The target is a DUF1499 domain-containing protein from Minwuia, or possibly one domain of it, and the binder is a nanobody of 122 residues.

Target sequence: MIDFATFELNRKPNQFLLAPDGLCQNATPHERAPSFDLPADMLINRFRTVALAEPRVRVLEDERRRGQMVFVQKSKVFRFPDHVDVLAIEMPEGRSTIAVYSRSRLGYRDFGVNRRRVHDWLAKLEN

Starting nanobody: QVQLQESGGGLVQAGGSLRLSCAASGNTFSRLSFGWYRQAPGKEREFVAGITYGGMIFYADSVKGRFTISRDNAKNTVYLQMNSLKPEDTAVYYCAVTRGFNVWRASYYDYWGQGTQVTVSS

The target's site centers on a strand running from Leu87 to Pro92. Around it lie loops carrying Asp3, Ala5, Gly22, Leu23 and Gln25, and helices carrying Asp41, Arg65 and Arg66. Numbering is sequential along each chain, with no antibody scheme. All structures here are modelled, and every effect comes from comparing predicted interfaces rather than from measurement. Mutations are always in the nanobody, and each mutant is compared with the template, the best design so far.

We begin in CDR3 with Trp104Thr, which is expected to enhance affinity greatly. Tryptophan lay against the target's Glu90, Met91 and Pro92. Threonine keeps touching the last two and hydrogen-bonds to the Glu90 backbone, while the nanobody's Tyr108 settles against Glu90. A smaller residue probably lets the loop sit better along the strand. This mutant becomes the template.

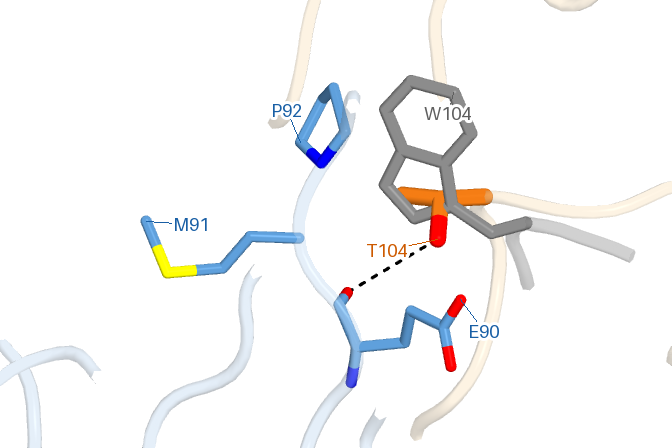
Trp104Thr, with the old side chain in gray, the new one in orange, and the target's Glu90, Met91 and Pro92 in blue. Each close-up shows one of several predicted models, with close polar atoms joined by dashes; the text counts only contacts that most of the models share.

Pairing Gly54Ser in CDR2 with Phe101Tyr in CDR3 is expected to leave affinity about the same. Serine adds a hydrogen bond to the target's Gly22 backbone and touches Leu23. Tyrosine keeps phenylalanine's contacts with the target's Ala5, Leu23 and Leu87, and adds hydrogen bonds to Asp3 and the Ala5 backbone. The extra bonds bring no net gain, so the template stays.

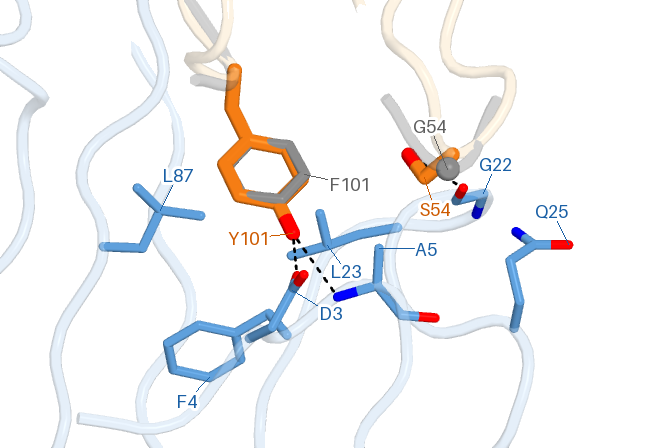
Gly54Ser and Phe101Tyr, with target residues including Asp3, Ala5, Gly22, Leu23 and Leu87.

Tyr108Val, in CDR3, is expected to reduce affinity. Tyrosine both rested on the target's Glu90 and hydrogen-bonded to it, and the short valine does neither. The nanobody's Asn102 and Thr104 also each lose a hydrogen bond to the strand's backbone.

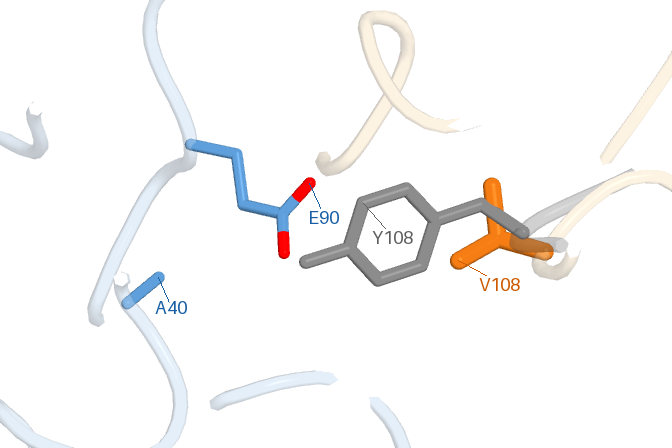
Tyr108Val beside the target's Ala40 and Glu90.

With Tyr108Gln, we again expect reduced affinity. Glutamine can donate hydrogen bonds, yet it only grazes the target's Glu90, and the same two backbone bonds disappear. Polarity alone seems no substitute for tyrosine's reach and flat ring.

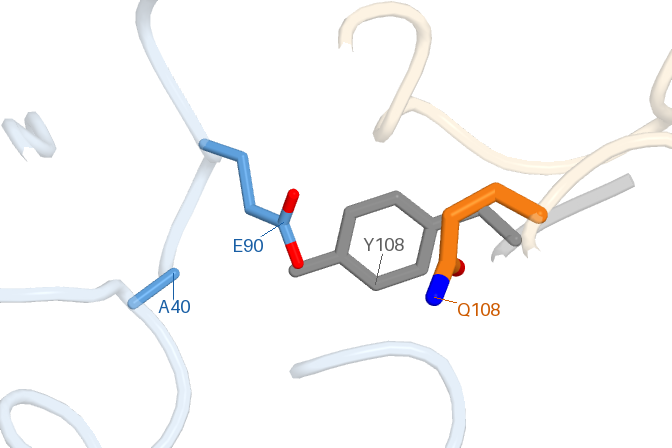
Tyr108Gln with the target's Ala40 and Glu90.

In CDR2, Tyr53Ile together with Met56Tyr is expected to reduce affinity. Isoleucine gives up tyrosine's hydrogen bond to the target's Asp3 and its contact with Ala5. The pose shifts, and residue 56 leaves the target's Pro20, Gly22 and Leu23 for Met91 and Pro92. We cannot divide the loss between the two mutations.

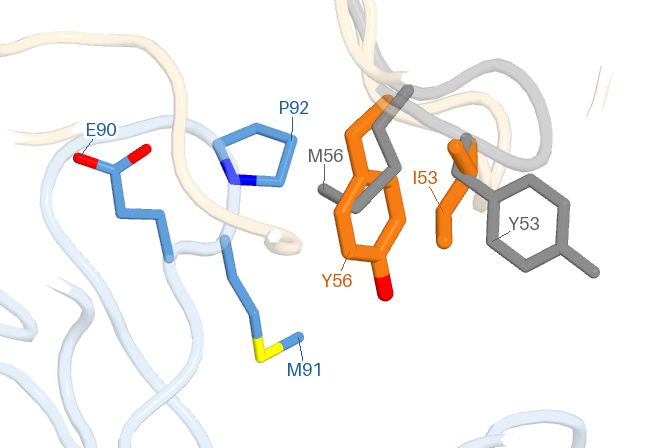
Tyr53Ile and Met56Tyr, with the old binder laid onto the new pose and the target's Glu90, Met91 and Pro92 drawn.

Met56Ser on its own is also expected to reduce affinity. Serine makes no lasting contact, and the pose shifts again. Methionine's flexible, nonpolar chain probably steadies the nanobody against the target's Pro20, Gly22 and Leu23, a job neither replacement takes over.

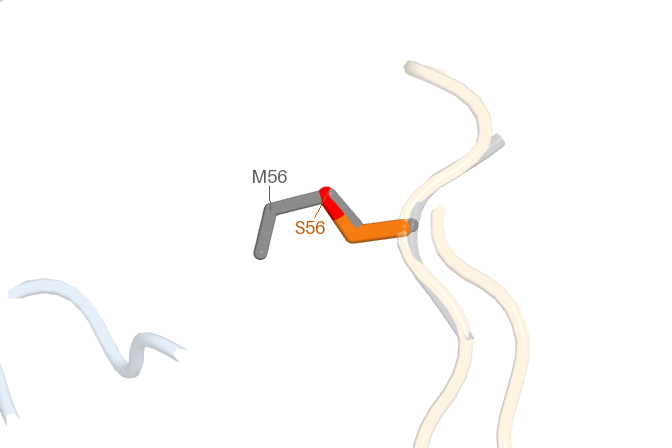
Met56Ser, with the old binder laid onto the new pose and no target residue near enough to draw.

Combining Phe101Val with Thr104Trp is expected to reduce affinity sharply. The model cannot place this mutant with confidence, so we have no new contacts to read. It removes the ring from the target's Ala5, Leu23 and Leu87 while restoring the unfavorable tryptophan, leaving valine's own effect unknown.

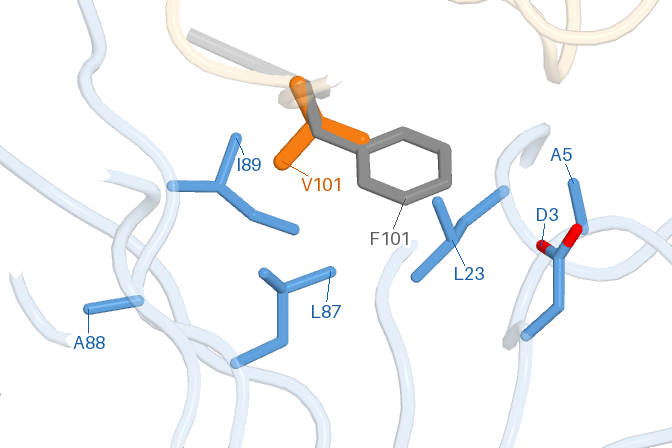
Phe101Val, with target residues including Ala5, Leu23, Leu87 and Ile89.

For Phe101Trp with Tyr108Lys, the expectation is reduced affinity. Tryptophan keeps phenylalanine's partners and adds the target's Ile89. Lysine, despite its positive charge, forms no stable contact with the target's Glu90. The familiar two backbone bonds vanish too, so losing Tyr108 could be explanation enough, though this pair cannot establish that.

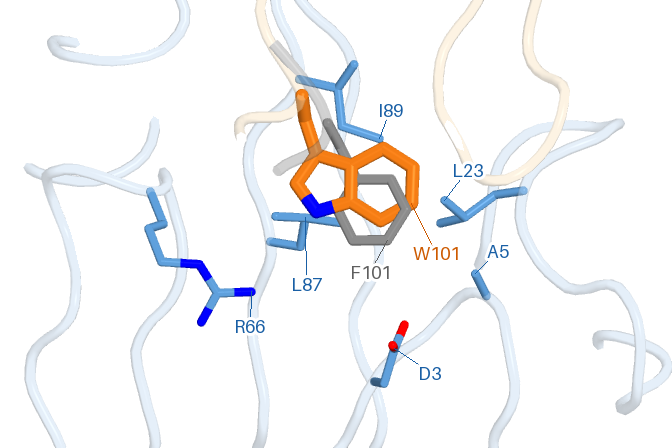
Phe101Trp, with target residues including Ala5, Leu23, Leu87 and Ile89.

Asn102Phe, in CDR3, is expected to reduce affinity greatly. Asparagine hydrogen-bonded to the backbone of the target's Ala88 and Glu90, as a small amide is well suited to do along a strand. Phenylalanine's side chain cannot, and no reliable pose emerges. This suggests that the asparagine anchors the loop.

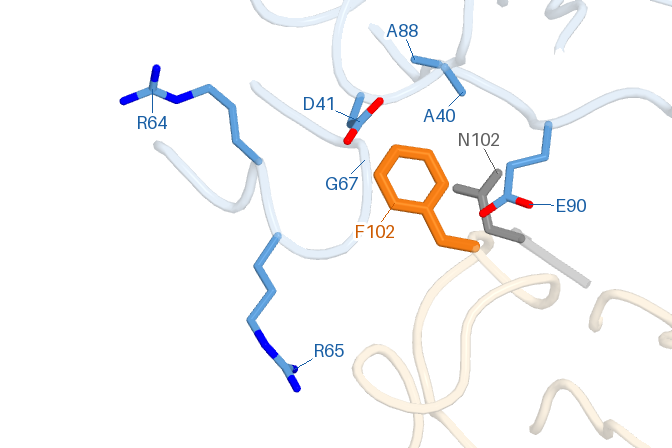
Asn102Phe, with target residues including Asp41, Arg65, Ala88 and Glu90.

Next comes Thr104His, expected to reduce affinity by a wide margin. Histidine touches the target's Glu90 and Met91 but loses Pro92 and threonine's backbone bond. The nanobody's Met56, Phe58 and Arg105 each lose a contact as well, as though the ring were pushing the surfaces apart.

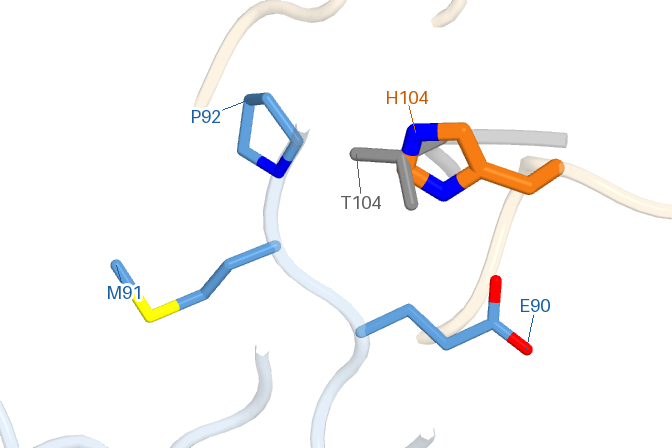
Thr104His against the target's Glu90, Met91 and Pro92.

Thr104Tyr is likewise expected to reduce affinity greatly. Tyrosine lies on the target's Glu90 and Pro92, giving up Met91 and the backbone bond, and the nanobody's Phe58 again leaves the target's Ile89. Three different rings have now fared poorly here, which points to limited room.

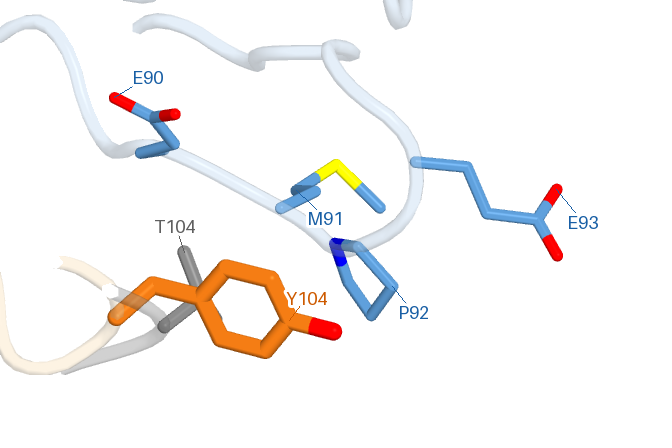
Thr104Tyr beside the target's Glu90 through Glu93.

Back in CDR2, Tyr53Arg is expected to leave affinity essentially unchanged. Arginine trades tyrosine's hydrogen bond and packing for a salt bridge with the target's Asp3, while the nanobody's Thr104 loses its backbone bond. Either side chain appears to suit this aspartate, and the template keeps tyrosine.

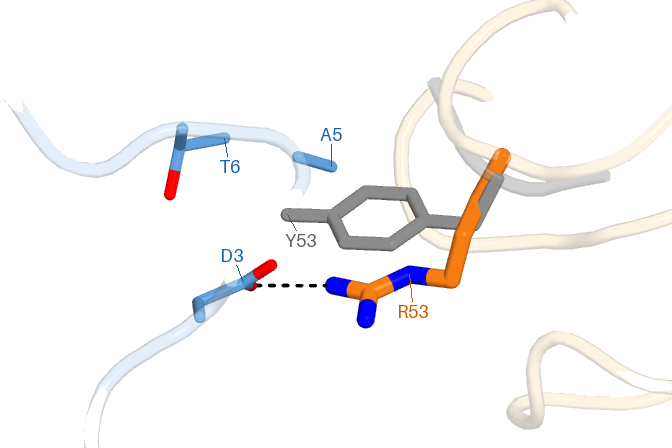
Tyr53Arg near the target's Asp3, Ala5 and Thr6.

Gly100Phe, in CDR3, is expected to reduce affinity. Glycine had no consistent partner, whereas phenylalanine leans on the target's Arg66. However, the nanobody's Thr104 loses its backbone bond, hinting that a side chain here disturbs the loop.

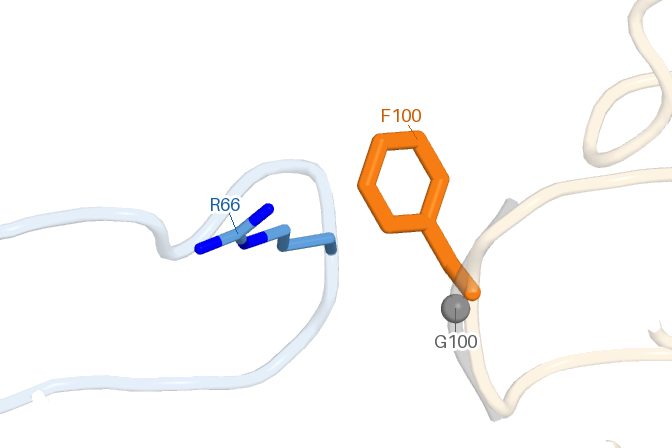
Gly100Phe next to the target's Arg66.

Making Phe101Thr and Asn102Leu together is expected to reduce affinity severely. The ring on the target's nonpolar patch and the amide on its strand both go, and the model finds no trustworthy pose. Either loss could be responsible.

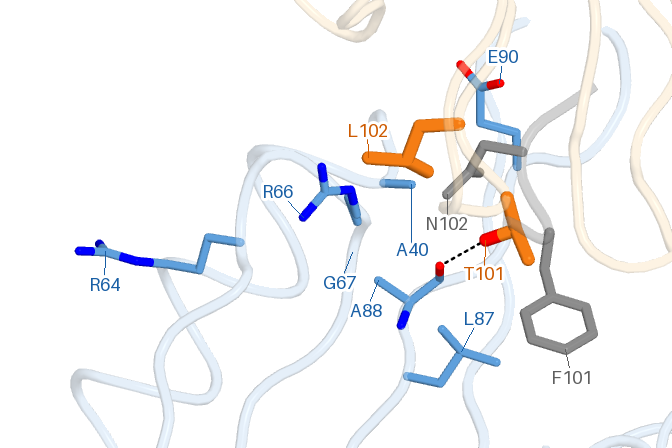
Phe101Thr and Asn102Leu, with target residues including Leu87, Ala88 and Glu90.

From Gly100Asp we expect reduced affinity. Aspartate does form a salt bridge with the target's Arg66, but the nanobody's Asn102 and Thr104 lose their bonds to the Ala88 and Glu90 backbone, respectively. Matching the charge apparently does not repay the disturbance along the strand.

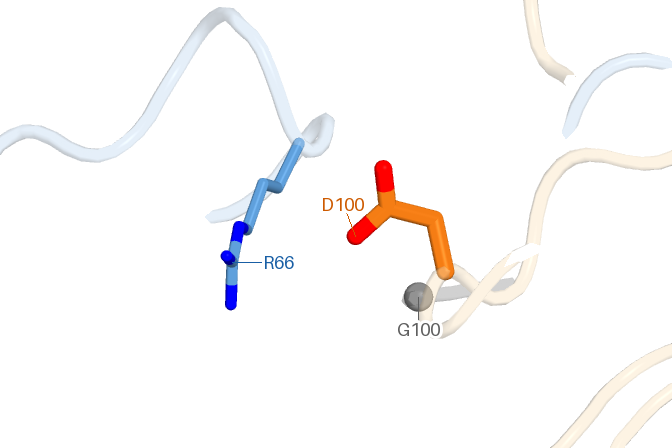
Gly100Asp with the target's Arg66.

Thr28Asp in CDR1, combined with Gly54Ser, is expected to enhance affinity. Residue 28 has no regular target contact before or after. Serine again reaches the target's Gly22 and Leu23 while keeping the backbone bond to Gln25, and the nanobody's Arg105 gains a salt bridge to the target's Asp41. Serine's contacts offer a tempting explanation, but it brought no net gain alongside Phe101Tyr, and neither mutation is tested alone. Both enter the template.

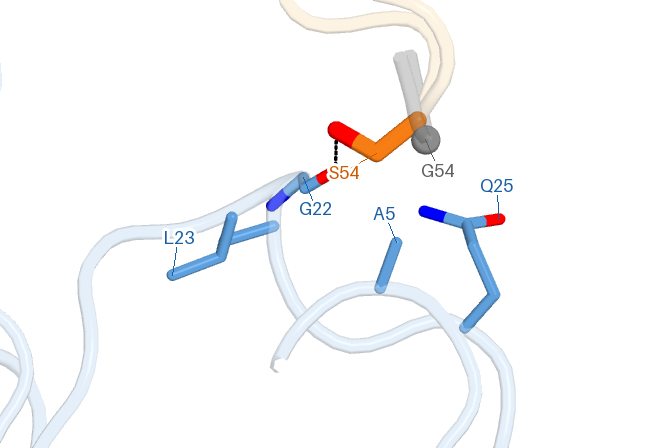
Gly54Ser with the target's Ala5, Gly22, Leu23 and Gln25.

On this template, Gly100Arg is expected to reduce affinity greatly. Glycine just brushed the target's Arg66, and arginine finds no lasting partner. The nanobody's Phe101 loses the target's Ala5 and Leu87, and its Tyr53 loses the bond to Asp3. Charge repulsion may contribute, but since aromatic and acidic replacements also fall short, the loop probably needs glycine's small size or backbone freedom.

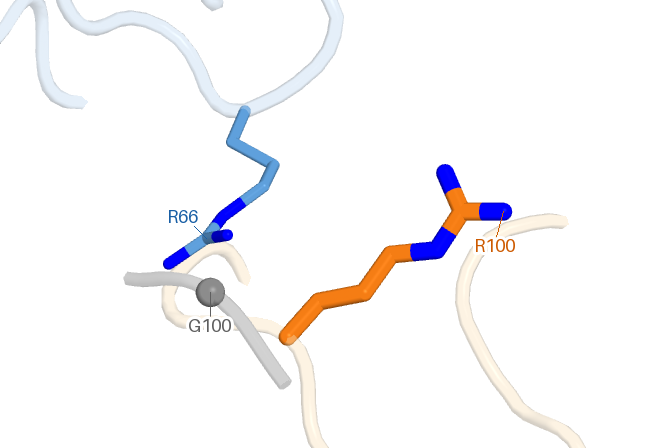
Gly100Arg beside the target's Arg66.

Thr104Val is expected to enhance affinity. Valine has nearly threonine's shape, with a methyl in place of the hydroxyl. It gives up the bond to the target's Glu90 backbone and nestles against Glu90, Met91 and Pro92. That bond is therefore dispensable, and a compact, branched shape seems to matter more. We carry this mutation forward.

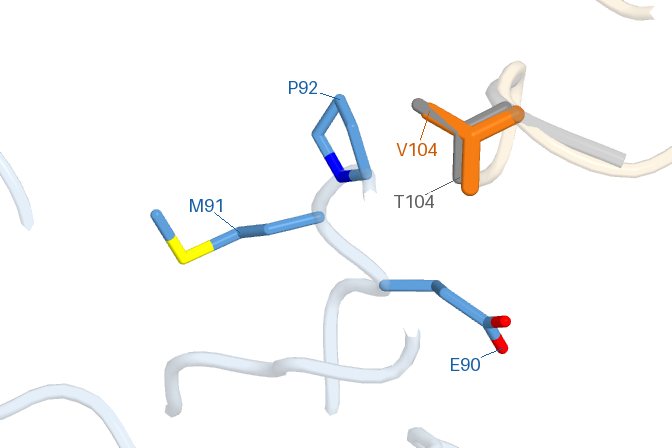
Thr104Val against the target's Glu90, Met91 and Pro92.

The best design overall thus carries Thr28Asp, Gly54Ser and Trp104Val. Its interface is confidently modelled, and its predicted affinity is far above that of the starting nanobody.

Final nanobody: QVQLQESGGGLVQAGGSLRLSCAASGNDFSRLSFGWYRQAPGKEREFVAGITYSGMIFYADSVKGRFTISRDNAKNTVYLQMNSLKPEDTAVYYCAVTRGFNVVRASYYDYWGQGTQVTVSS

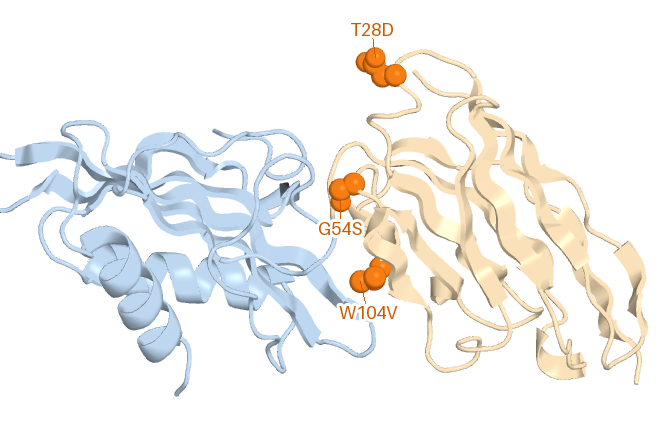
The whole final complex, with the target in pale blue, the binder in pale orange, and side chains that differ from the start as orange spheres.

So what does this target want from a binder? The predictions favor a CDR3 fitted closely to the target's strand. On the nanobody, that means Asn102 bonding to the strand's backbone, a small branched residue at 104, preferably valine, and Tyr108 holding the target's Glu90. An aromatic ring at 101 covers the target's patch around Leu23 and Leu87, and Arg105, never varied, pairs with the target's Asp41 and Glu90.

In CDR2, the predictions favor Met56 against the target's Pro20, Gly22 and Leu23, and tyrosine or arginine at 53 facing the target's Asp3. Ser54 and CDR1's Asp28 are supported only as a pair. The changes to avoid are rings at 104, bulky nonpolar residues at 102, and replacements for Met56, Tyr108 or Gly100, even when they offer an attractive new contact.